Supplementary note: side-chain chemistry at a helical surface of a DUF1844 domain-containing protein from Deinococcus

The surface considered here is mostly helical, and it poses a mixed chemical problem. Leucine, methionine and alanine side chains offer a greasy strip that rewards close, nonpolar packing, but lysines and arginines line it, and a few acidic residues sit among them. A binder has to bury the first group without leaving the others unanswered. The binder here is a 63-residue minibinder with two helices joined by a loop. All effects below, structures and outcomes alike, are what a structure prediction model leads one to expect; none has been measured, and real binding may differ.

Target sequence: MPNADFVGLVQSLLSTAEGAMGEFSPVHHRVQNDGLARDRAKKTVESSLRLLIMLQEKTRGNLDFTESDILSSAIQVVRDYHHQFEA
Starting binder sequence: MESSSSSSLSSFAKELLEGAEELAEFMEELAEDSSGGGSSSSSFRRMIRDFMNRVKRFIRILS

Structure prediction before any mutation:
Amino acid sequence: MPNADFVGLVQSLLSTAEGAMGEFSPVHHRVQNDGLARDRAKKTVESSLRLLIMLQEKTRGNLDFTESDILSSAIQVVRDYHHQFEA
Amino acid sequence: MESSSSSSLSSFAKELLEGAEELAEFMEELAEDSSGGGSSSSSFRRMIRDFMNRVKRFIRILS
């Protein structure tokens, strides 16, 4: 059975990155063309990704399959978000 | 209080807390830019607070 506190933390990091992407989204049209807001959204996504990777490194060998899958999936999703800033 | 068995766990908890604080700083800056203040920044601050509470809870379990 996966640890709920670990899973919750991973999901919170993912949600934080998703929130940053929402503020960046063209649909909201707020500070869309403001390089500062874009840069801050990118840094939020990068920081979230960095934390997820640190969790993966520090928990290596100690996660069950479900925990490992949730973490790996979250890393890939946030990595894809980061690529959107590079495109 | 100073447990030798927690030295690697203490390092993990320290790194996690430091990283979480950095992320929270970026989130606050993003909230200030996006909303320009008002009620929407209040909702974002709640999300930041909930995130930090989850980090602290997780660290407590490690210790």
């Amino acid at each position: 059975m996966p640890n709920a506190d670990f899973v919750g933390l991973v999901q919170s990091l993912l949600s934080t990155a998703e929130g940053a992407m929402g503020e960046f989204s063209p649909v909201h049209h707020r500070v869309q063309n403001d390089g500062l807001a874009r840069d801050r959204a990118k840094k939020t996504v990068e920081s979230s990704l960095r934390l997820l990777i640190m969790l993966q490194e520090k928990t290596r060998g100690n996660l069950d399959f479900t925990e490992s899958d949730i973490l790996s999936s979250a890393i890939q999703v946030v990595r894809d978000y980061h690529h959107q800033f590079e495109a | 209080m100073e447990s030798s068995s927690s030295s690697s766990l203490s390092s993990f908890a320290k790194e996690l807390l430091e990283g979480a604080e950095e992320l929270a700083e970026f989130m606050e800056e993003l909230a200030e830019d996006s909303s320009g203040g008002g009620s929407s920044s209040s909702s974002f601050r709640r999300m930041i607070r909930d995130f930090m509470n989850r980090v602290k809870r997780f660290i407590r379990i490690l210790s």

In the starting model, helix 1 of the binder lays F12, L16, L23, F26 and L30 along the target, from M54, L55 and K58 at one end to A20, E23 and R40 at the other. Its acidic residues E22, E29 and D33 pair with target R50 and R40. Helix 2 adds F51 over target S12 and L13, and R54, R57 and F58 near target D5 to L9.

The first variant combines S40→R, M47→L and F51→L, all in helix 2. S40 and M47 have no steady target contact, while F51 packs against target S12 and L13. Together the edits are predicted to be beneficial, and they are carried forward. L51 keeps L13 but gives up S12; L47 comes near S15, and R40 near E23 and H28, both only marginally. The gain may owe something to the new arginine's charge near E23, though the contacts are too faint to settle it.

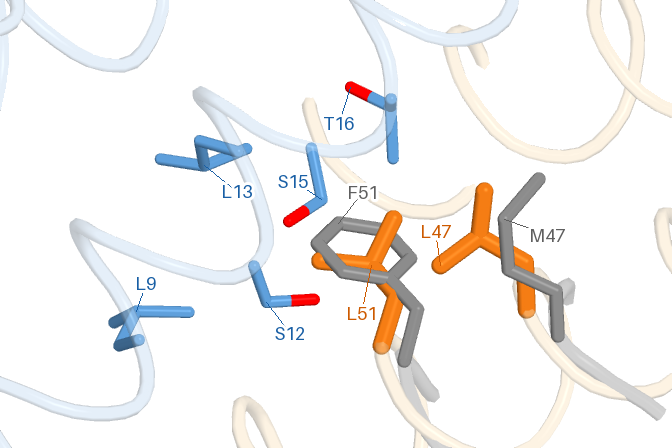
Close-up of F51→L and M47→L with target residues L9, S12, L13, S15 and T16 in blue, the old side chains in gray and the new ones in orange. Only one of the repeated predictions is pictured each time, with dashes for its possible hydrogen bonds; the text follows the consensus of the predictions, so the two can differ.

Next come L23→A and R40→Q. In the parent sequence, binder L23 sits mid-helix 1 against target T44, S47, S48 and L51, and binder R40 lies loosely by E23 and H28. Predicted binding is greatly reduced, and the parent sequence stands. The model no longer places the binder with confidence, so there are no new contacts to read. Alanine offers much less nonpolar surface than leucine, and glutamine lacks arginine's charge; either loss could contribute.

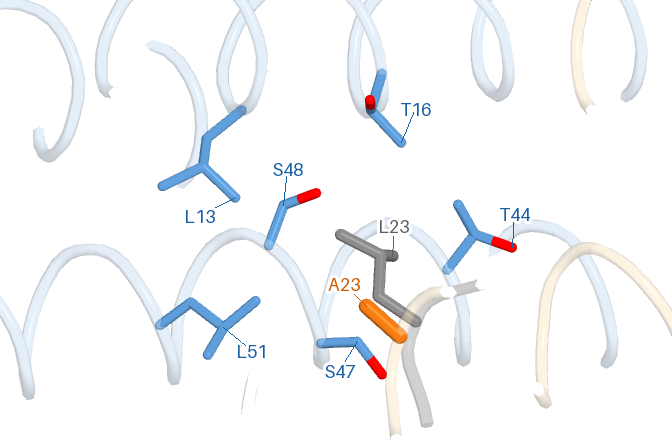
Close-up of L23→A with target residues L13, T16, T44, S47, S48 and L51.

A third variant carries A20→G, E29→L and D33→A, all in helix 1. A20 lies at the margin of target L51, whereas E29 and D33 both form salt bridges with target R40, and D33 also packs on A37. The modelled interface deteriorates badly, with no trustworthy placement, and the edits are dropped. Two negative charges facing an arginine disappear at once, a likely cost, although glycine's flexibility within a helix may also matter.

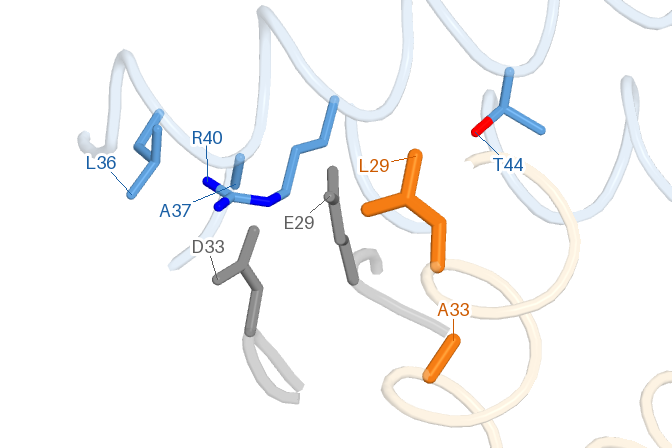
Close-up of D33→A and E29→L, with the variant laid onto the earlier design's pose and target residues L36, A37, R40 and T44 drawn.

In helix 2, S43→R, F44→I and I61→E are then tried together. S43 touches nothing steadily, F44 packs on target G19 and E23, and I61 packs on D5. This variant is predicted to bind better, and its edits are retained. R43 forms a salt bridge with E23, and I44 still packs on E23. E61 hydrogen-bonds to N3 but places like charge close to D5, while binder D33 loses its packing on A37. The new charge pair at E23 is a plausible source of the gain.

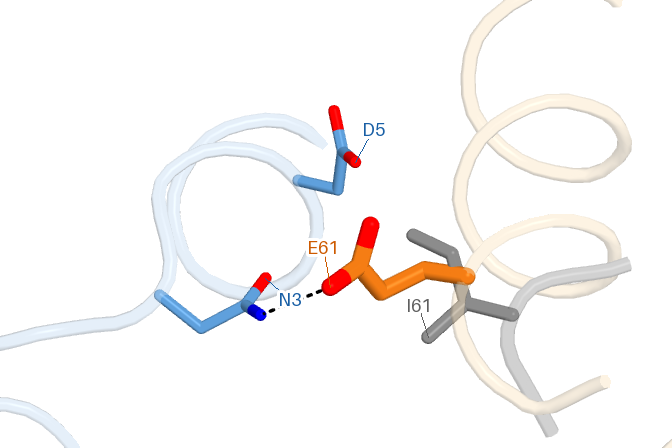
Close-up of I61→E with target residues N3 and D5.

The following variant pairs F26→I with D33→A in helix 1. F26 packs on target K43, T44 and S47; D33 packs on R40 and forms a salt bridge with it. Predicted binding is improved, and both edits stay. I26 holds K43 and T44 without S47, and A33 exchanges the arginine for L36 and A37. L30 also gains A37, while L23 loses S48. Nonpolar contact with L36 and A37 may compensate for the lost salt bridge, with E29 still available to R40.

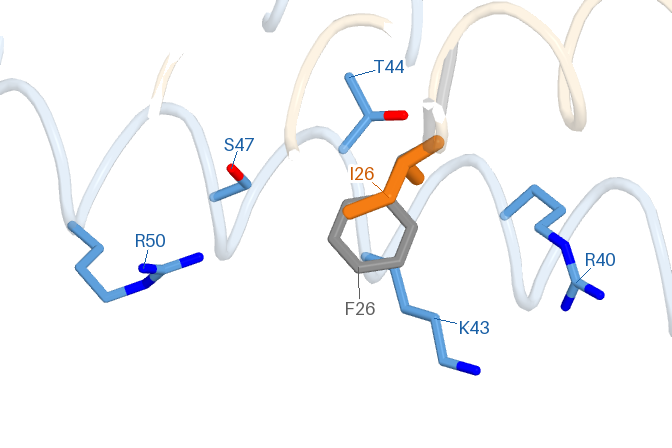
Close-up of F26→I with target residues R40, K43, T44, S47 and R50.

L23→M, I26→Y and L47→V are tested next. L23 rests on target T44, S47 and L51, I26 on K43 and T44, and L47, in helix 2, on S15. The combination is predicted to be deleterious, so the parent sequence is unchanged. M23 gives up T44 and L51 for L13, T16 and S48; Y26 keeps its partners; V47 moves to T16. Elsewhere, F12 loses T59, E15 its salt bridge with K58, and L30 its packing on R40. Those losses are consistent with the decline, but no single edit can be blamed.

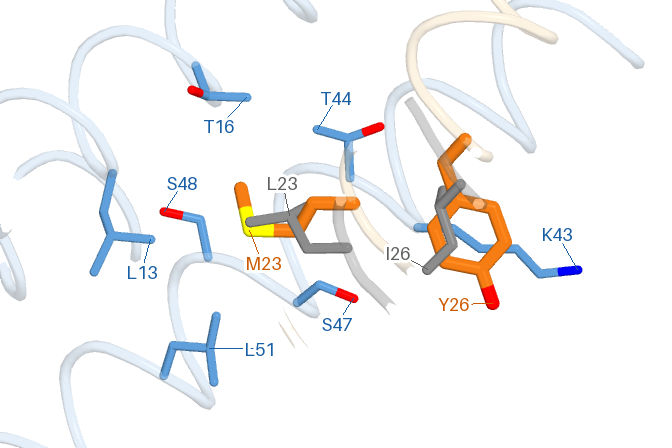
Close-up of L23→M and I26→Y with target residues L13, T16, K43, T44, S47, S48 and L51.

Another variant joins F12→L, L23→Y and L47→E. F12, near the start of helix 1, packs on target M54, L55, K58 and T59; L23 and L47 have the contacts just described for the parent sequence. The variant is predicted to bind much worse, and the edits are rejected. No reliable placement remains. A charged glutamate in place of leucine at 47, or a bulkier, more polar tyrosine at 23, could be responsible.

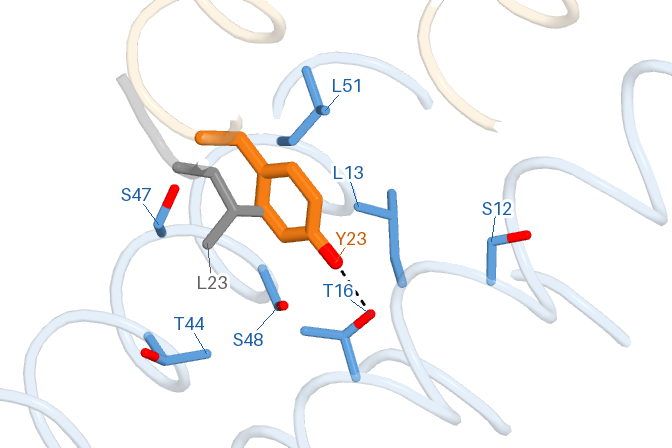
Close-up of L23→Y with target residues S12, L13, T16, T44, S47, S48 and L51.

F12→A, E15→W and L16→M come together in helix 1. Besides F12's four contacts, this region has E15 in a salt bridge with target K58 and L16 against L9, M54 and L55. The modelled interface worsens severely, and the parent sequence is kept. A12 touches nothing steadily, W15 packs on L51 and M54 but cannot pair with K58, and M16 keeps only L9. F58 gains L55, evidently too little to compensate. Lost nonpolar contact and lost charge pairing both fit this result.

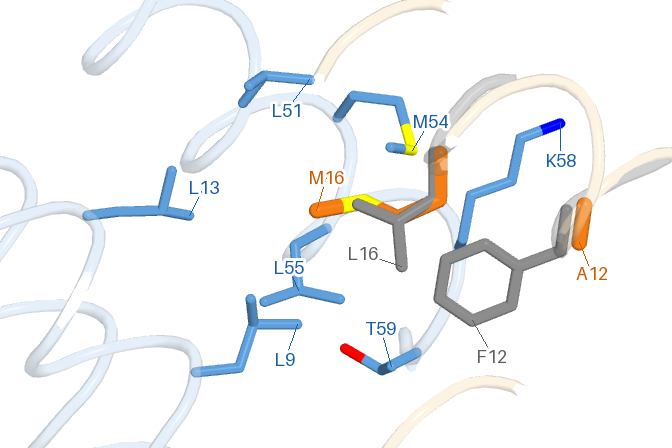
Close-up of L16→M and F12→A with target residues L9, L13, L51, M54, L55, K58 and T59.

Position 12 changes again in F12→L, here with L30→F and S34→V. L30 packs on target A20, E23, A37, R40 and A41, and S34 hydrogen-bonds to E23. The set is predicted to be beneficial and becomes part of the parent sequence. L12 retains M54 and K58; F30 gains F24 while losing A37; V34 gives up its hydrogen bond and lies only at the edge of A37. S11 now hydrogen-bonds to K58, and E15 packs on M54. The aromatic ring at 30 meeting target F24 is a reasonable explanation, though not an isolated one.

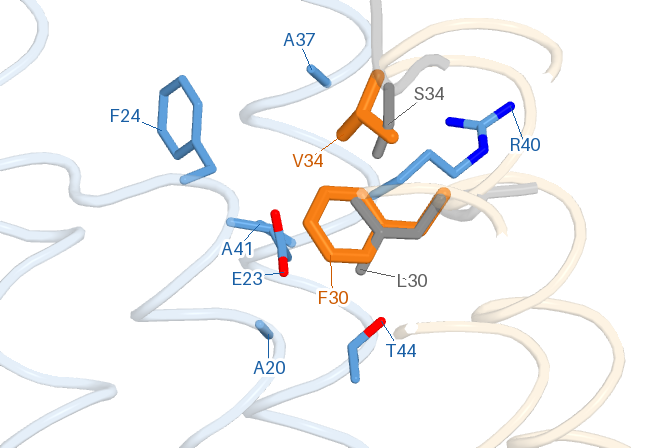
Close-up of L30→F and S34→V with target residues A20, E23, F24, A37, R40, A41 and T44.

M1→S, G37→H and R54→P follow. M1 and G37 are loop residues without steady target contacts, while R54 in helix 2 packs on target G8, L9 and S12. Predicted binding is essentially unchanged, and the parent sequence is retained. P54 keeps S12 alone. L23 gains T16, F30 gains A37 and R43 packs on E23, whereas L47 loses S15 and L51 loses T16. These gains and losses may roughly cancel.

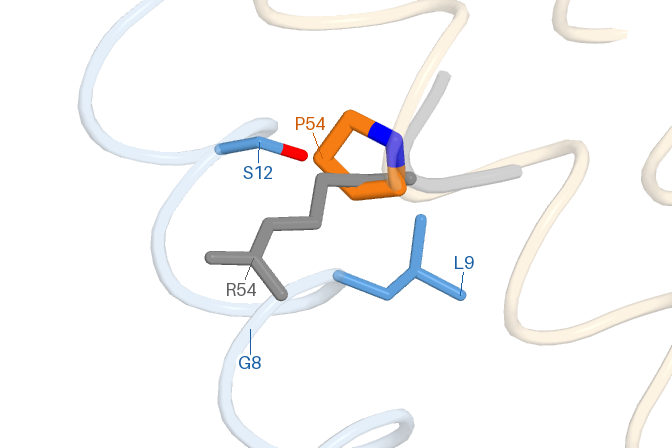
Close-up of R54→P with target residues G8, L9 and S12.

S41→A and D50→R both fall in helix 2. S41 has no steady partner, and D50 only skirts target S12. The pair is predicted to be neutral and is not adopted. A41 remains without contact and R50 is as marginal as the aspartate was; small shifts at L23, R43 and L51 accompany them. Even a reversal of charge has little to act on where no target residue is near.

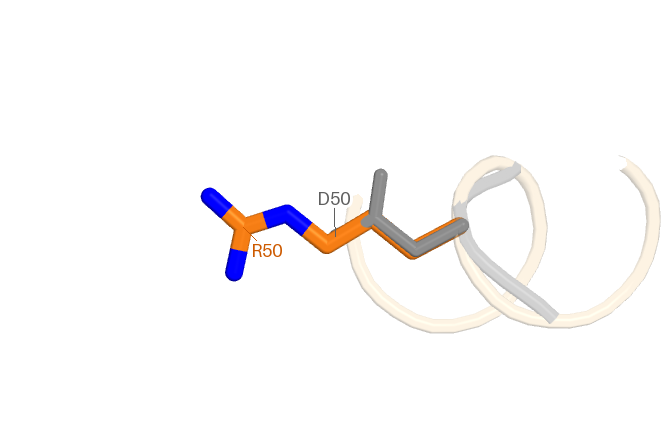
Close-up of D50→R, where no target residue is close enough to be drawn.

In F30→Q, R40→K and R54→H, three contacting residues change. F30 packs on target A20, E23, F24, R40 and A41; binder R40 packs on E23 and hydrogen-bonds to its backbone; R54 covers G8, L9 and S12. Predicted binding falls sharply, and nothing is carried over. Q30 retains F24 and R40, K40 packs on E23 without the hydrogen bond, and H54 keeps all three partners. A33 also loses L36 and A37. Replacing an aromatic ring with a polar side chain is a likely contributor.

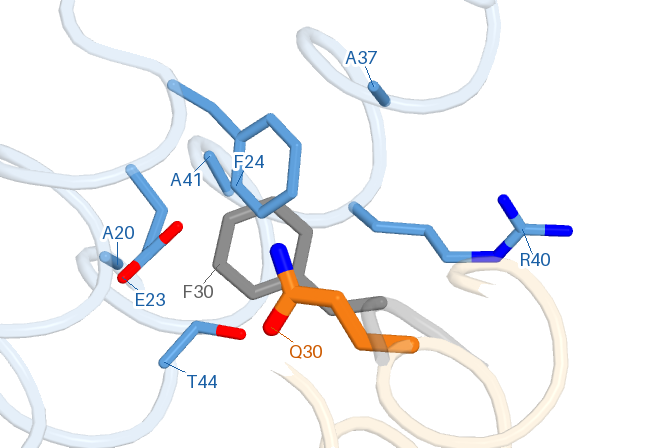
Close-up of F30→Q with target residues A20, E23, F24, A37, R40, A41 and T44.

D50→R returns alongside M1→S and S4→E. M1 and S4 lack steady contacts, and D50 is again at the fringe of target S12. The outcome is predicted to be about the same as for the parent sequence, which remains in place. E4 only grazes N62, and R50 stays marginal. With so little contact at the edited sites, a small effect is unsurprising.

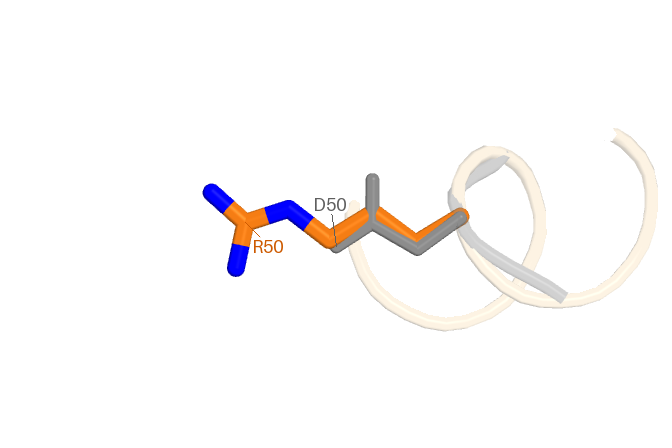
Close-up of D50→R, again with no target residue close enough to be drawn.

A20→V, V34→L and R40→L replace two small or medium nonpolar residues and one charged one. A20 and V34 lie at the margins of target L51 and A37, and binder R40 holds E23. The modelled interface is much poorer, and the parent sequence persists. V20 packs on L51, L34 on V31, and L40 on F24 and H29, but F30 and I44 both lose E23. Added nonpolar contact does not make up the difference; the uncharged residue at 40 no longer answers E23.

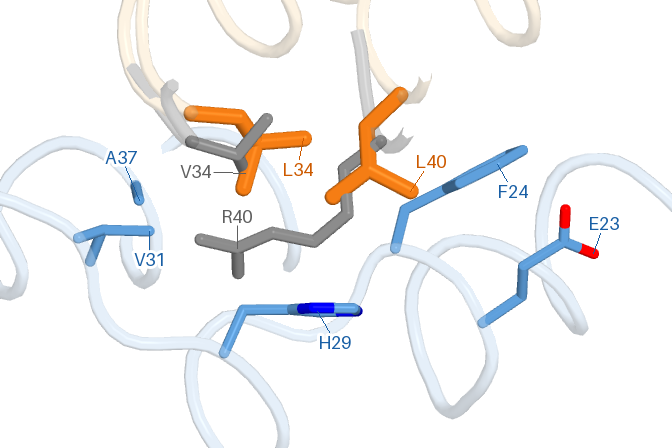
Close-up of R40→L and V34→L with target residues E23, F24, H29, V31 and A37.

F30→L, I44→V and R57→K are more conservative. F30 has its five partners, I44 packs on target E23, and R57 forms a salt bridge with D5. This variant is nonetheless predicted to bind worse, and it is set aside. L30 loses E23 and F24, V44 only skims E23, and K57 keeps the salt bridge. The smaller nonpolar side chains at 30 and 44 probably explain more than the lysine, whose charge is preserved.

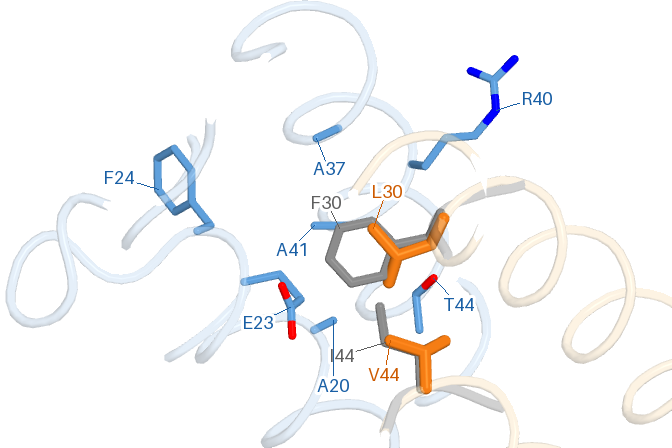
Close-up of F30→L and I44→V with target residues A20, E23, F24, A37, R40, A41 and T44.

L16→M, G19→Y and R40→S span both helices. L16 packs on target L9 and M54, G19 sits at the edge of S47 and L51, and binder R40 holds E23. The change is predicted to be strongly deleterious, leaving the parent sequence as it was. M16 trades L9 for L55, Y19 packs on R50, L51 and M54, and S40 hydrogen-bonds to E23. Meanwhile S11 loses K58, L12 loses M54 and L23 loses L51. The bulk of tyrosine at 19 may disturb these neighbors.

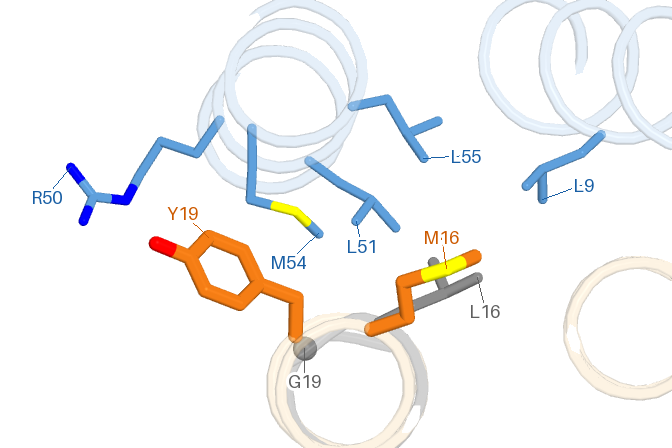
Close-up of L16→M and G19→Y with target residues L9, R50, L51, M54 and L55.

E22→H, L23→I and F30→M all lie in helix 1. E22 forms a salt bridge with target R50, L23 packs on T44, S47 and L51, and F30 on its usual five residues. Predicted binding is reduced, and the edits are discarded. H22 barely reaches S47, I23 keeps S47 alone, and M30 holds only A20 and R40. A33 also loses L36 and A37. The missing negative charge opposite R50 and the thinner packing both fit.

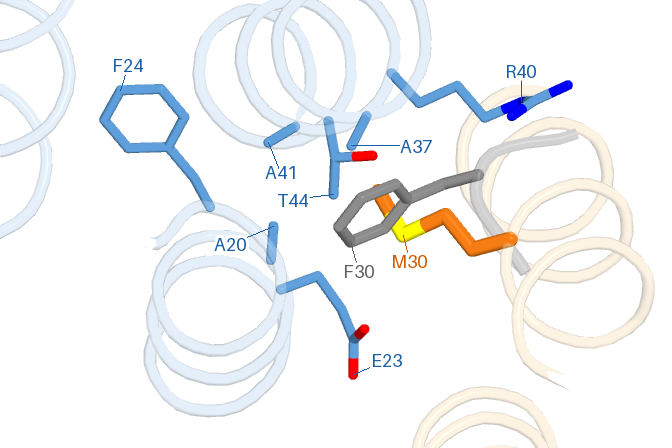
Close-up of F30→M with target residues A20, E23, F24, A37, R40, A41 and T44.

The last variant contains I26→F, A33→I and R40→K. I26 packs on target K43 and T44, A33 on L36 and A37, and binder R40 on E23, with its backbone hydrogen bond. The interface is predicted to be far worse, so the parent sequence is final. F26 regains S47, I33 adds R40, and K40 forms a salt bridge with E23, yet I44 loses E23, L47 loses S15 and L51 loses T16. The edited sites themselves do not explain the size of the drop.

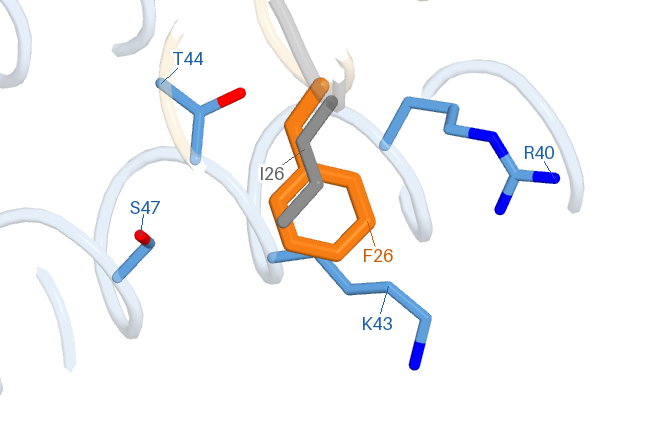
Close-up of I26→F with target residues R40, K43, T44 and S47.

The best design overall is therefore the one formed when F12→L, L30→F and S34→V joined the earlier accepted edits, and it is predicted to bind far better than the starting sequence.

Final binder sequence: MESSSSSSLSSLAKELLEGAEELAEIMEEFAEAVSGGGSRSSRIRRLIRDLMNRVKRFIRELS

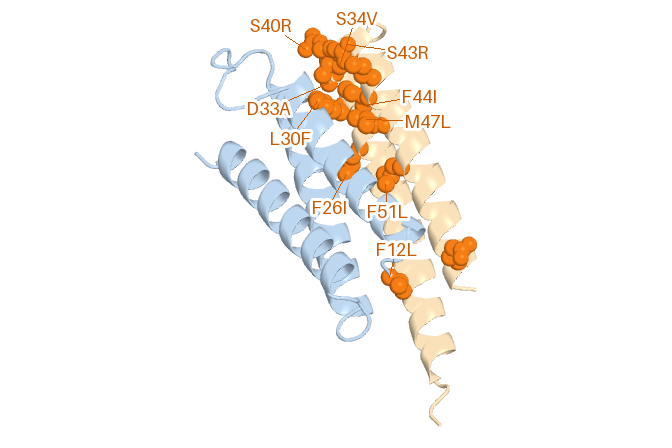
The whole final complex, with the target in pale blue, the binder in pale orange and the side chains that differ from the start as orange spheres.

Taken together, the predictions favor a binder whose helix 1 presents a continuous nonpolar face. Leucine at 16 and 23 serves the strip around target L9, L51 and M54; every replacement tried at either position falls in a poorer variant. Position 30 favors phenylalanine beside target F24, since leucine, methionine and glutamine there all accompany losses. Leucine at 12, isoleucine at 26 and alanine at 33 belong to the best design, but leucine at 12 and alanine at 33 also occur in failed combinations, so their value depends on context. On helix 2, leucine at 47 and 51 and isoleucine at 44 supply further packing.

Charge should be matched around that face: acidic residues at 15, 22 and 29 toward target K58, R50 and R40, and basic residues at 40, 43 and 57 toward E23 and D5. Arginine at 40 looks especially valuable, because all five variants that replace it fare much worse, lysine included, though other edits are always present. What to avoid is polar or shortened side chains in the nonpolar face, loss of the paired charges, and added bulk at 19 or 20. Position 50 appears tolerant, having little contact to lose. Because most edits were tested in groups, these are preferences to test singly, not settled rules.